Researcher: This site on the IrrE N-terminal-like domain-containing protein from Weissella mixes greasy side chains with charged ones, across strands and loops. How can a nanobody cover the first kind without stranding the second away from water?

The target is: MEECYLDLIRDLYRKSDTELFLSEKLSSETPSFYDPIKNKAVINSNYHKKHGYIGFACIHELGHGENRNKFPFAIRPFNEYDGSDSAERAANEFAINAYLHHHFENGGRKNWKEVIDTYDIPYSLDYLVIELMNDRK

The starting binder is: QVQLVESGGGLVQAGGSLRLSCAASGSTSSIHFMGWYRQAPGKERELVAAISFIFDSTYYADSVKGRFTISRDNAKNTVYLQMNSLKPEDTAVYYCAATSLAERKLYWGQGTQVTVSS

Modelled complex:
Amino acid sequence: MEECYLDLIRDLYRKSDTELFLSEKLSSETPSFYDPIKNKAVINSNYHKKHGYIGFACIHELGHGENRNKFPFAIRPFNEYDGSDSAERAANEFAINAYLHHHFENGGRKNWKEVIDTYDIPYSLDYLVIELMNDRK
Amino acid sequence: QVQLVESGGGLVQAGGSLRLSCAASGSTSSIHFMGWYRQAPGKERELVAAISFIFDSTYYADSVKGRFTISRDNAKNTVYLQMNSLKPEDTAVYYCAATSLAERKLYWGQGTQVTVSS
Repeated sequence: MEECYLDLIRDLYRKSDTELFLSEKLSSETPSFYDPIKNKAVINSNYHKKHGYIGFACIHELGHGENRNKFPFAIRPFNEYDGSDSAERAANEFAINAYLHHHFENGGRKNWKEVIDTYDIPYSLDYLVIELMNDRK
Repeated sequence: QVQLVESGGGLVQAGGSLRLSCAASGSTSSIHFMGWYRQAPGKERELVAAISFIFDSTYYADSVKGRFTISRDNAKNTVYLQMNSLKPEDTAVYYCAATSLAERKLYWGQGTQVTVSS
């Protein structure tokens, strides 16, 4: 599991201007986040040991960094699901597209459930994996 | 849930100073960013200053750099905006905002009016 995407995560951050920062000091209830002031993806290892999805979180928060010029500074009103918060949806699309590209480059089948299981994507995003997979040619 | 209450607005002559306060209450342990936005009549709301509680780092809009200072009081869950050398162009309603990381939600205060007369 971890082996199939660790090199992908390292490569994505190496090519970006966004810093990956692993924290071992934050509460296990504090989710990972993107710090737009520092252009840092702050990944809380305590949170993900308890709740999972560390790989997806790494790429999701990088998506905020890659999209930083497309959206207002991150402290803005919203709390809508990804469909109505364009910045969160864009970060999810960035992460899922990165995983889909990696999956097919490595001979993966066009099977959305396999992608979710392989990359440990949150199941609540199955609709977006399906949508983005069907949009590929 | 988080409630934000601004205070310290008012009328001041150009060149003067004001200090805005924003007190956070409720589920404040999940707040990692706080900041100040402003909205002048007929204009869009703009970010003025922000502070990260994680890195204790600050952001300022170019229009206020060197004149405004954001700071926090950890013991009171309160942030301040010290506004010096005020200009008529700083006239706006100033809103406190806070980001809850656990909820991925942005909270807003009710706003406080700042009016700078020439």

Modeller: Every structure and binding outcome here is a computed prediction, and none is an experimental measurement. Each round makes swaps in the binder and is compared with the parent, the best design so far.

Researcher: Take F to R at position 33, I to W at 54 and L to M at 101.

Modeller: All three originals touch target F33. Binder F33 also covers target D35, P36 and I37, and binder L101 meets target T30. The combination is predicted to be damaging. No reliable pose emerges, so the cause stays open.

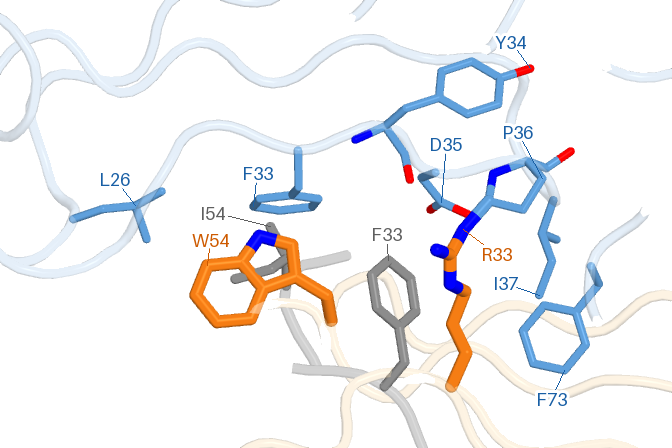
F to R at 33 and I to W at 54 near target F33 and I37, with old side chains gray, new ones orange and target residues blue. Dashes in these pictures mark polar contacts in a single prediction; some don't hold up in repeat predictions, and the text doesn't count them.

Researcher: What about Y to E at position 59, in CDR2?

Modeller: The tyrosine only grazes target I37 and F73. The swap is predicted to be tolerated, without gain, so the parent stays. Glutamate rests against target I37, and small contact changes elsewhere may cancel out.

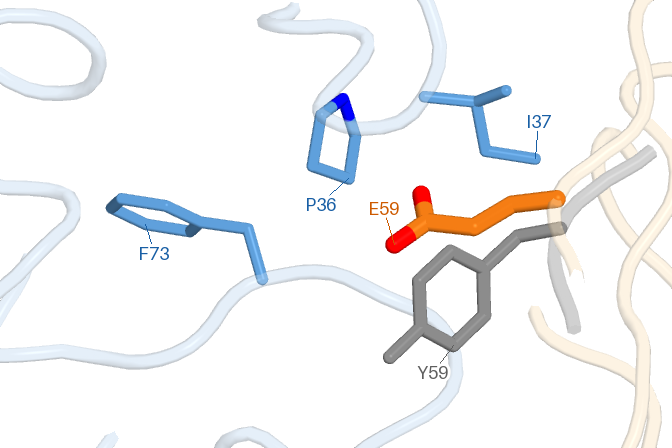
Y to E at 59 beside target I37 and F73.

Researcher: And I to L at position 54?

Modeller: This CDR2 isoleucine lies against target F33. Leucine is predicted to be advantageous and is kept. It meets target V42 instead, while binder Y59 gains target F73. Branching farther from the backbone may fit these strands better.

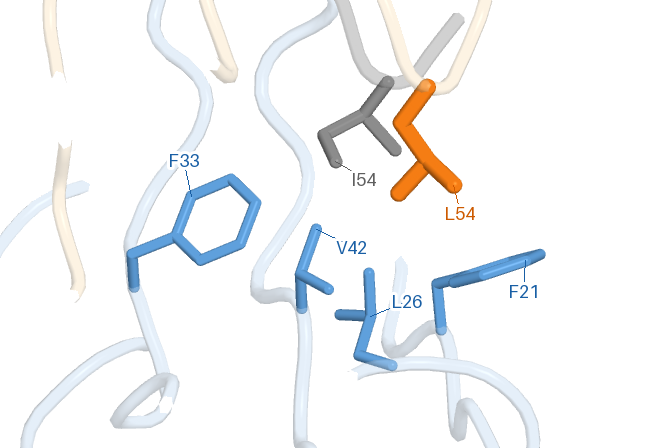
I to L at 54 near target F33 and V42.

Researcher: Y to F at position 59?

Modeller: The tyrosine now contacts target I37 and F73. Removing its hydroxyl is predicted to be damaging. The ring keeps only I37, and binder T99 loses target P77, suggesting a shift in how the binder sits.

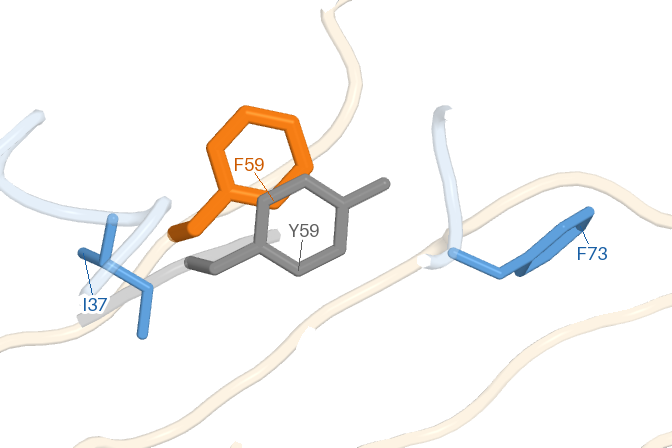
Y to F at 59 beside target I37 and F73.

Researcher: How does A to W at position 50 fare?

Modeller: This CDR2 alanine skims target I37 and I75. The swap is predicted to be damaging. Tryptophan reaches I37, but binder F33, Y37 and Y59 lose target I37, I75 and F73 respectively. Its bulk probably displaces its neighbours.

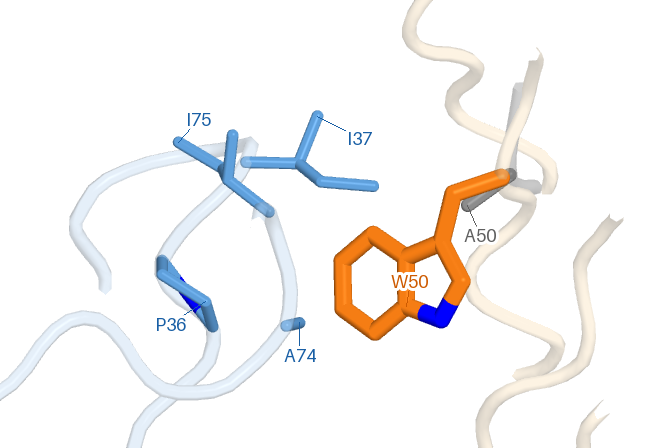
A to W at 50 near target I37 and I75.

Researcher: In CDR1, H to M at position 32?

Modeller: Histidine leans on target T30. Methionine is predicted to be advantageous and joins the parent. It only brushes target L26 and F33, and binder Y37 loses target I75. Greasy surroundings may suit it, but the contacts hardly explain the gain.

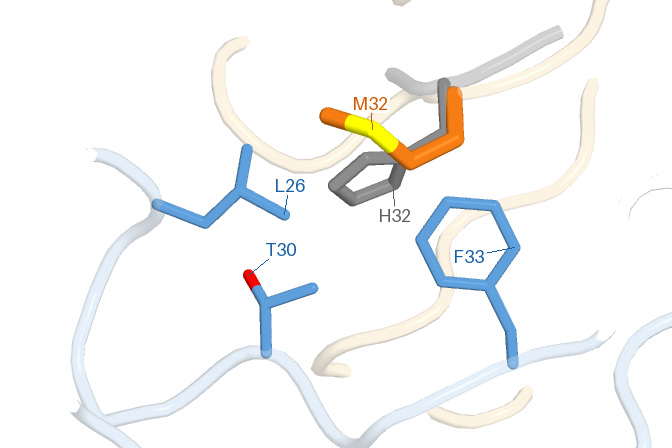
H to M at 32 among target L26, T30 and F33.

Researcher: F to V at position 55, T to V at 99 and L to F at 101?

Modeller: Binder F55 spans target F21, D35, K38, K40 and V42. T99 hydrogen-bonds to the target's I75 backbone and touches its P77, while L101 covers target T30, P31, F33 and P77. The set is predicted to be severely damaging, with no dependable pose. Losing the ring at 55 or the hydroxyl at 99 could be responsible.

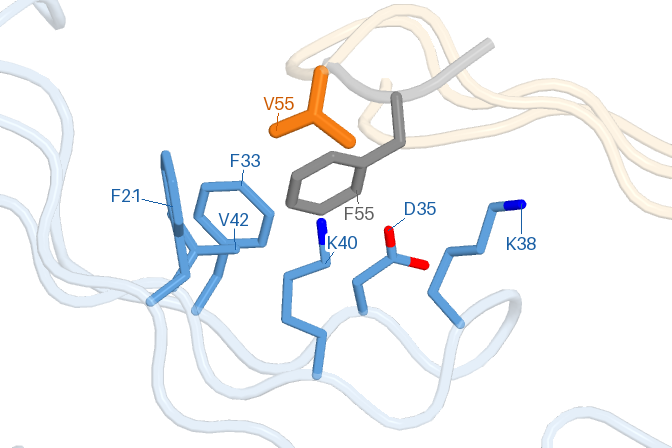
F to V at 55 near target F21, K40 and V42.

Researcher: G to H at position 35, S to N at 57 and R to Q at 104?

Modeller: The glycine grazes target I75, the serine meets target K38, and the arginine hydrogen-bonds to target Y47 and touches target N79. Together the swaps are predicted to be strongly damaging. Without a trustworthy pose, none can be singled out.

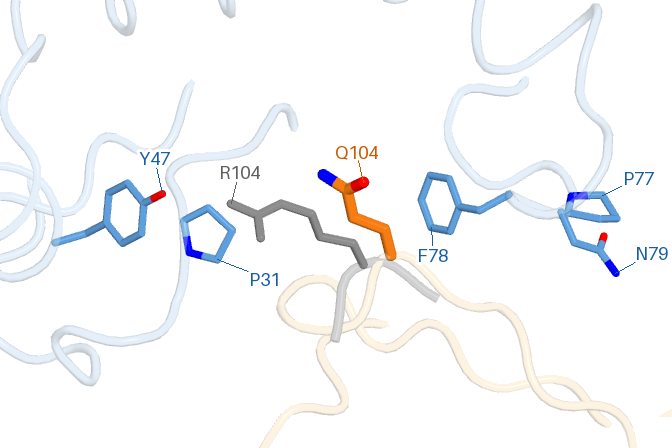
R to Q at 104 near target Y47 and N79.

Researcher: K to R at position 105, in CDR3?

Modeller: Lysine scarcely reaches target P77. Arginine is predicted to be tolerated, leaving the parent unchanged. It keeps the charge and the same faint contact, which probably explains the tie.

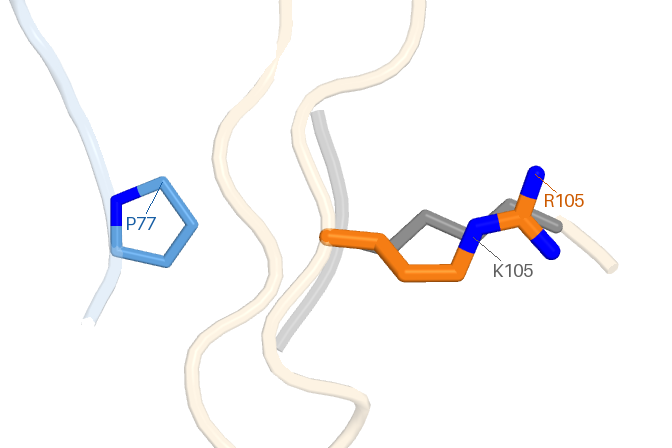
K to R at 105 beside target P77.

Researcher: F to L at position 53, S to A at 57 and L to Y at 101?

Modeller: Binder F53 has no lasting contact, S57 touches target K38, and L101 covers target T30, P31, F33 and P77. This trio is predicted to be advantageous and is carried forward. Leucine stays unengaged, alanine adds target I37, and tyrosine retains only target F33. Binder Y37 regains target I75, while binder R104 loses its bond to target Y47. This round alone cannot divide the credit.

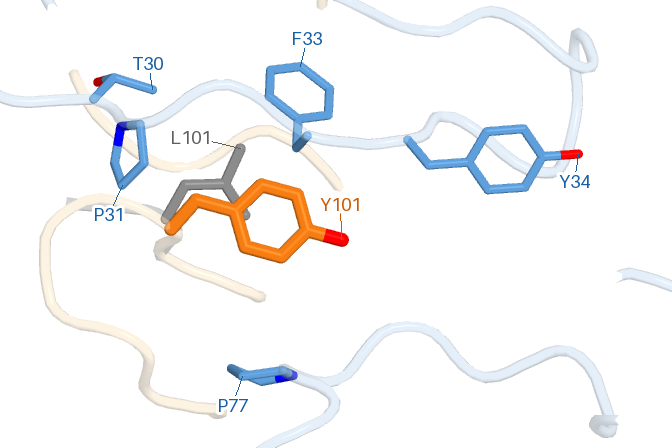
L to Y at 101 near target P31, F33 and P77.

Researcher: F to M at position 33, A to I at 50 and L to F at 106?

Modeller: The phenylalanine covers target F33, D35, P36, I37 and I75, the alanine meets target F73, and the leucine target R76. These swaps are predicted to be damaging. Methionine loses target F33 and D35, isoleucine moves to target I37, and the new ring merely skims target I75. Reduced aromatic coverage at 33 is one plausible cause.

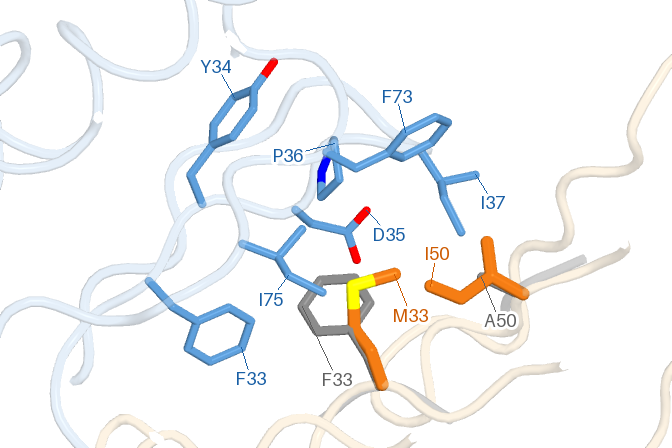
F to M at 33 and A to I at 50 near target F33, I37 and I75.

Researcher: What of Y back to L at position 101?

Modeller: Tyrosine rests on target F33. Reversal is predicted to be tolerated, and the parent keeps tyrosine. Leucine adds target T30 and P31, though contacts with target I37 and I75 lapse elsewhere. The earlier trio's gain therefore probably owes more to position 53 or 57.

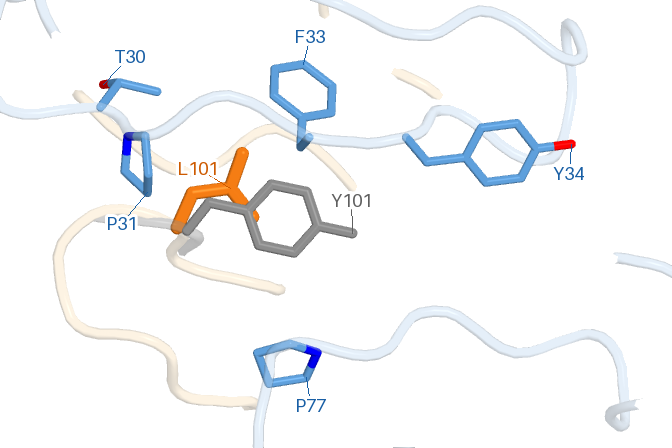
Y to L at 101 near target T30, P31 and F33.

Researcher: L to D at position 54?

Modeller: Leucine now lies against target F21 and V42. Aspartate is predicted to be severely damaging, and no convincing pose remains. Burying a charge against those hydrophobic residues is probably too costly.

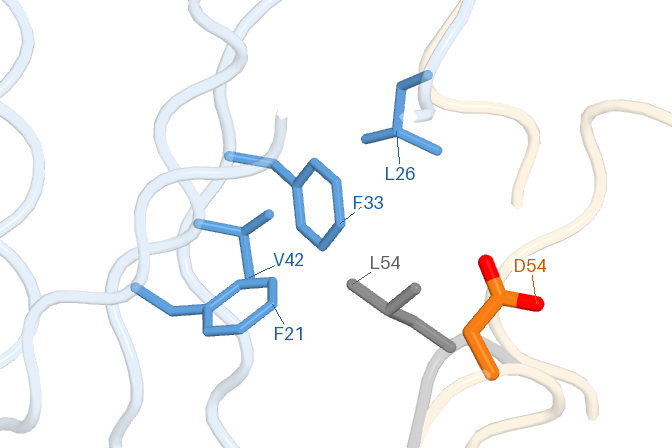
L to D at 54 near target F21 and V42.

Researcher: S to D at position 29, K to R at 105 and L to R at 106?

Modeller: The serine has no stable contact, the lysine brushes target P77 and E80, and the leucine touches target R76. Predicted to be advantageous, all three enter the parent. Binder D29 stays free and R105 marginal. R106 meets target P77 and hydrogen-bonds to the target's I75 backbone, as binder T99 loses that bond and binder Y37 loses its I75 contact. The new bond may help, but no variant isolates it.

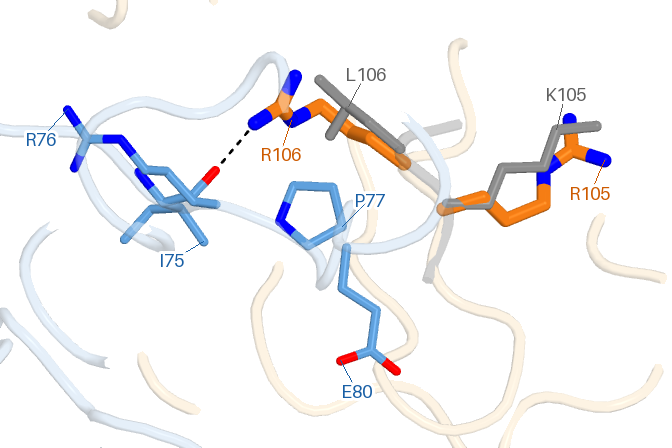
L to R at 106 and K to R at 105 near target I75 and P77.

Researcher: A to Y at position 57?

Modeller: Alanine sits against target I37 and K38. Tyrosine is predicted to be heavily damaging. No reliable pose is found, and the ring likely has too little room.

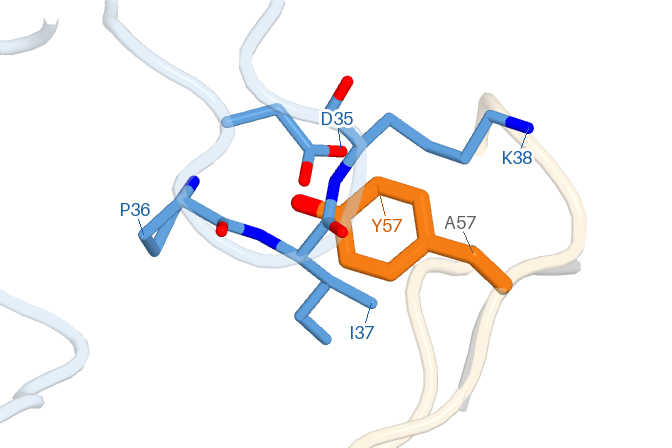
A to Y at 57, laid onto the parent's pose, near target I37 and K38.

Researcher: Y to F at position 101?

Modeller: Tyrosine now touches target P31, F33, R76 and P77, hydrogen-bonding to the R76 backbone. Phenylalanine is predicted to be tolerated but is not adopted. It contacts target P31, F33 and F78, so that bond seems dispensable.

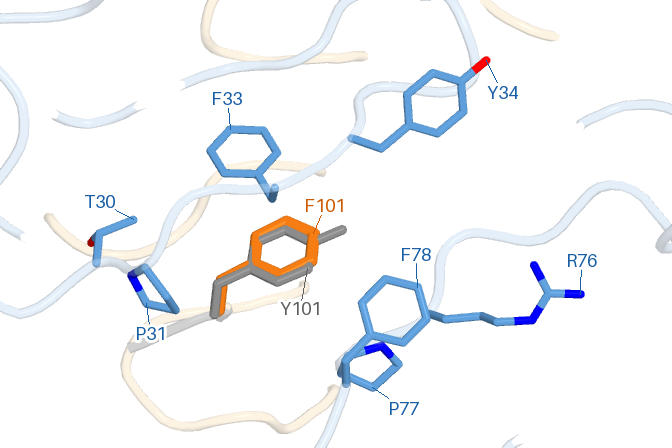
Y to F at 101 near target F33, R76 and F78.

Researcher: Y to T at position 59, Y to L at 101 and R to Q at 106?

Modeller: Binder Y59 bridges target I37 and F73, Y101 has the contacts just described, and R106 holds target I75 and P77. The combination is predicted to be damaging. Threonine keeps only target I37, leucine meets target T30, F33 and P77, and glutamine disengages. Since leucine at 101 is tolerated in an earlier parent, 59 and 106 are the likelier causes.

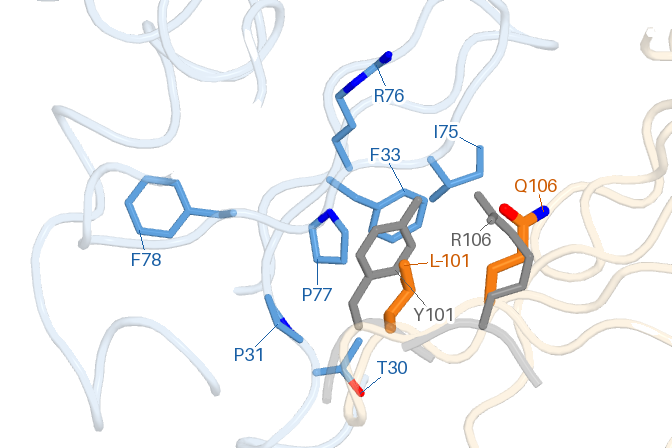
Y to L at 101 and R to Q at 106 near target F33, I75 and P77.

Researcher: Which design comes out best?

Modeller: The one carrying D29, M32, L53, L54, A57, Y101, R105 and R106. It is predicted to be far better than the start, with a confidently modelled interface.

Its sequence is: QVQLVESGGGLVQAGGSLRLSCAASGSTDSIMFMGWYRQAPGKERELVAAISLLFDATYYADSVKGRFTISRDNAKNTVYLQMNSLKPEDTAVYYCAATSYAERRRYWGQGTQVTVSS

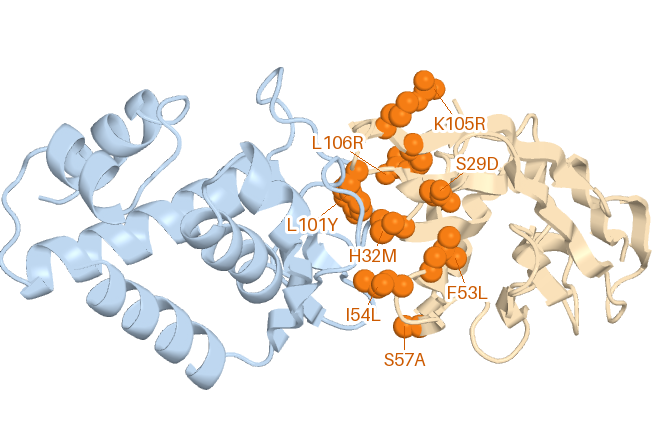
The final complex, with the target pale blue, the binder pale orange and changed side chains as orange spheres.

Researcher: So what does this target want?

Modeller: The predictions favor a broad hydrophobic face. Binder F33 covers target F33, D35, P36, I37 and I75, while binder L54 and F55 share target F21 and V42. Methionine suits position 32, against target L26 and F33. Position 57 favors something small, and tyrosine at 59 bridges target I37 and F73. Position 101 accepts leucine, phenylalanine or tyrosine. Hydrogen bonds from binder S52 to target D35 and from binder R106 to the target's I75 backbone complete the face.

The predictions argue against aspartate at 54, large rings at 50 or 57, and phenylalanine at 59. Keeping the rings at 33 and 55 also looks prudent, though that evidence comes only from combined swaps.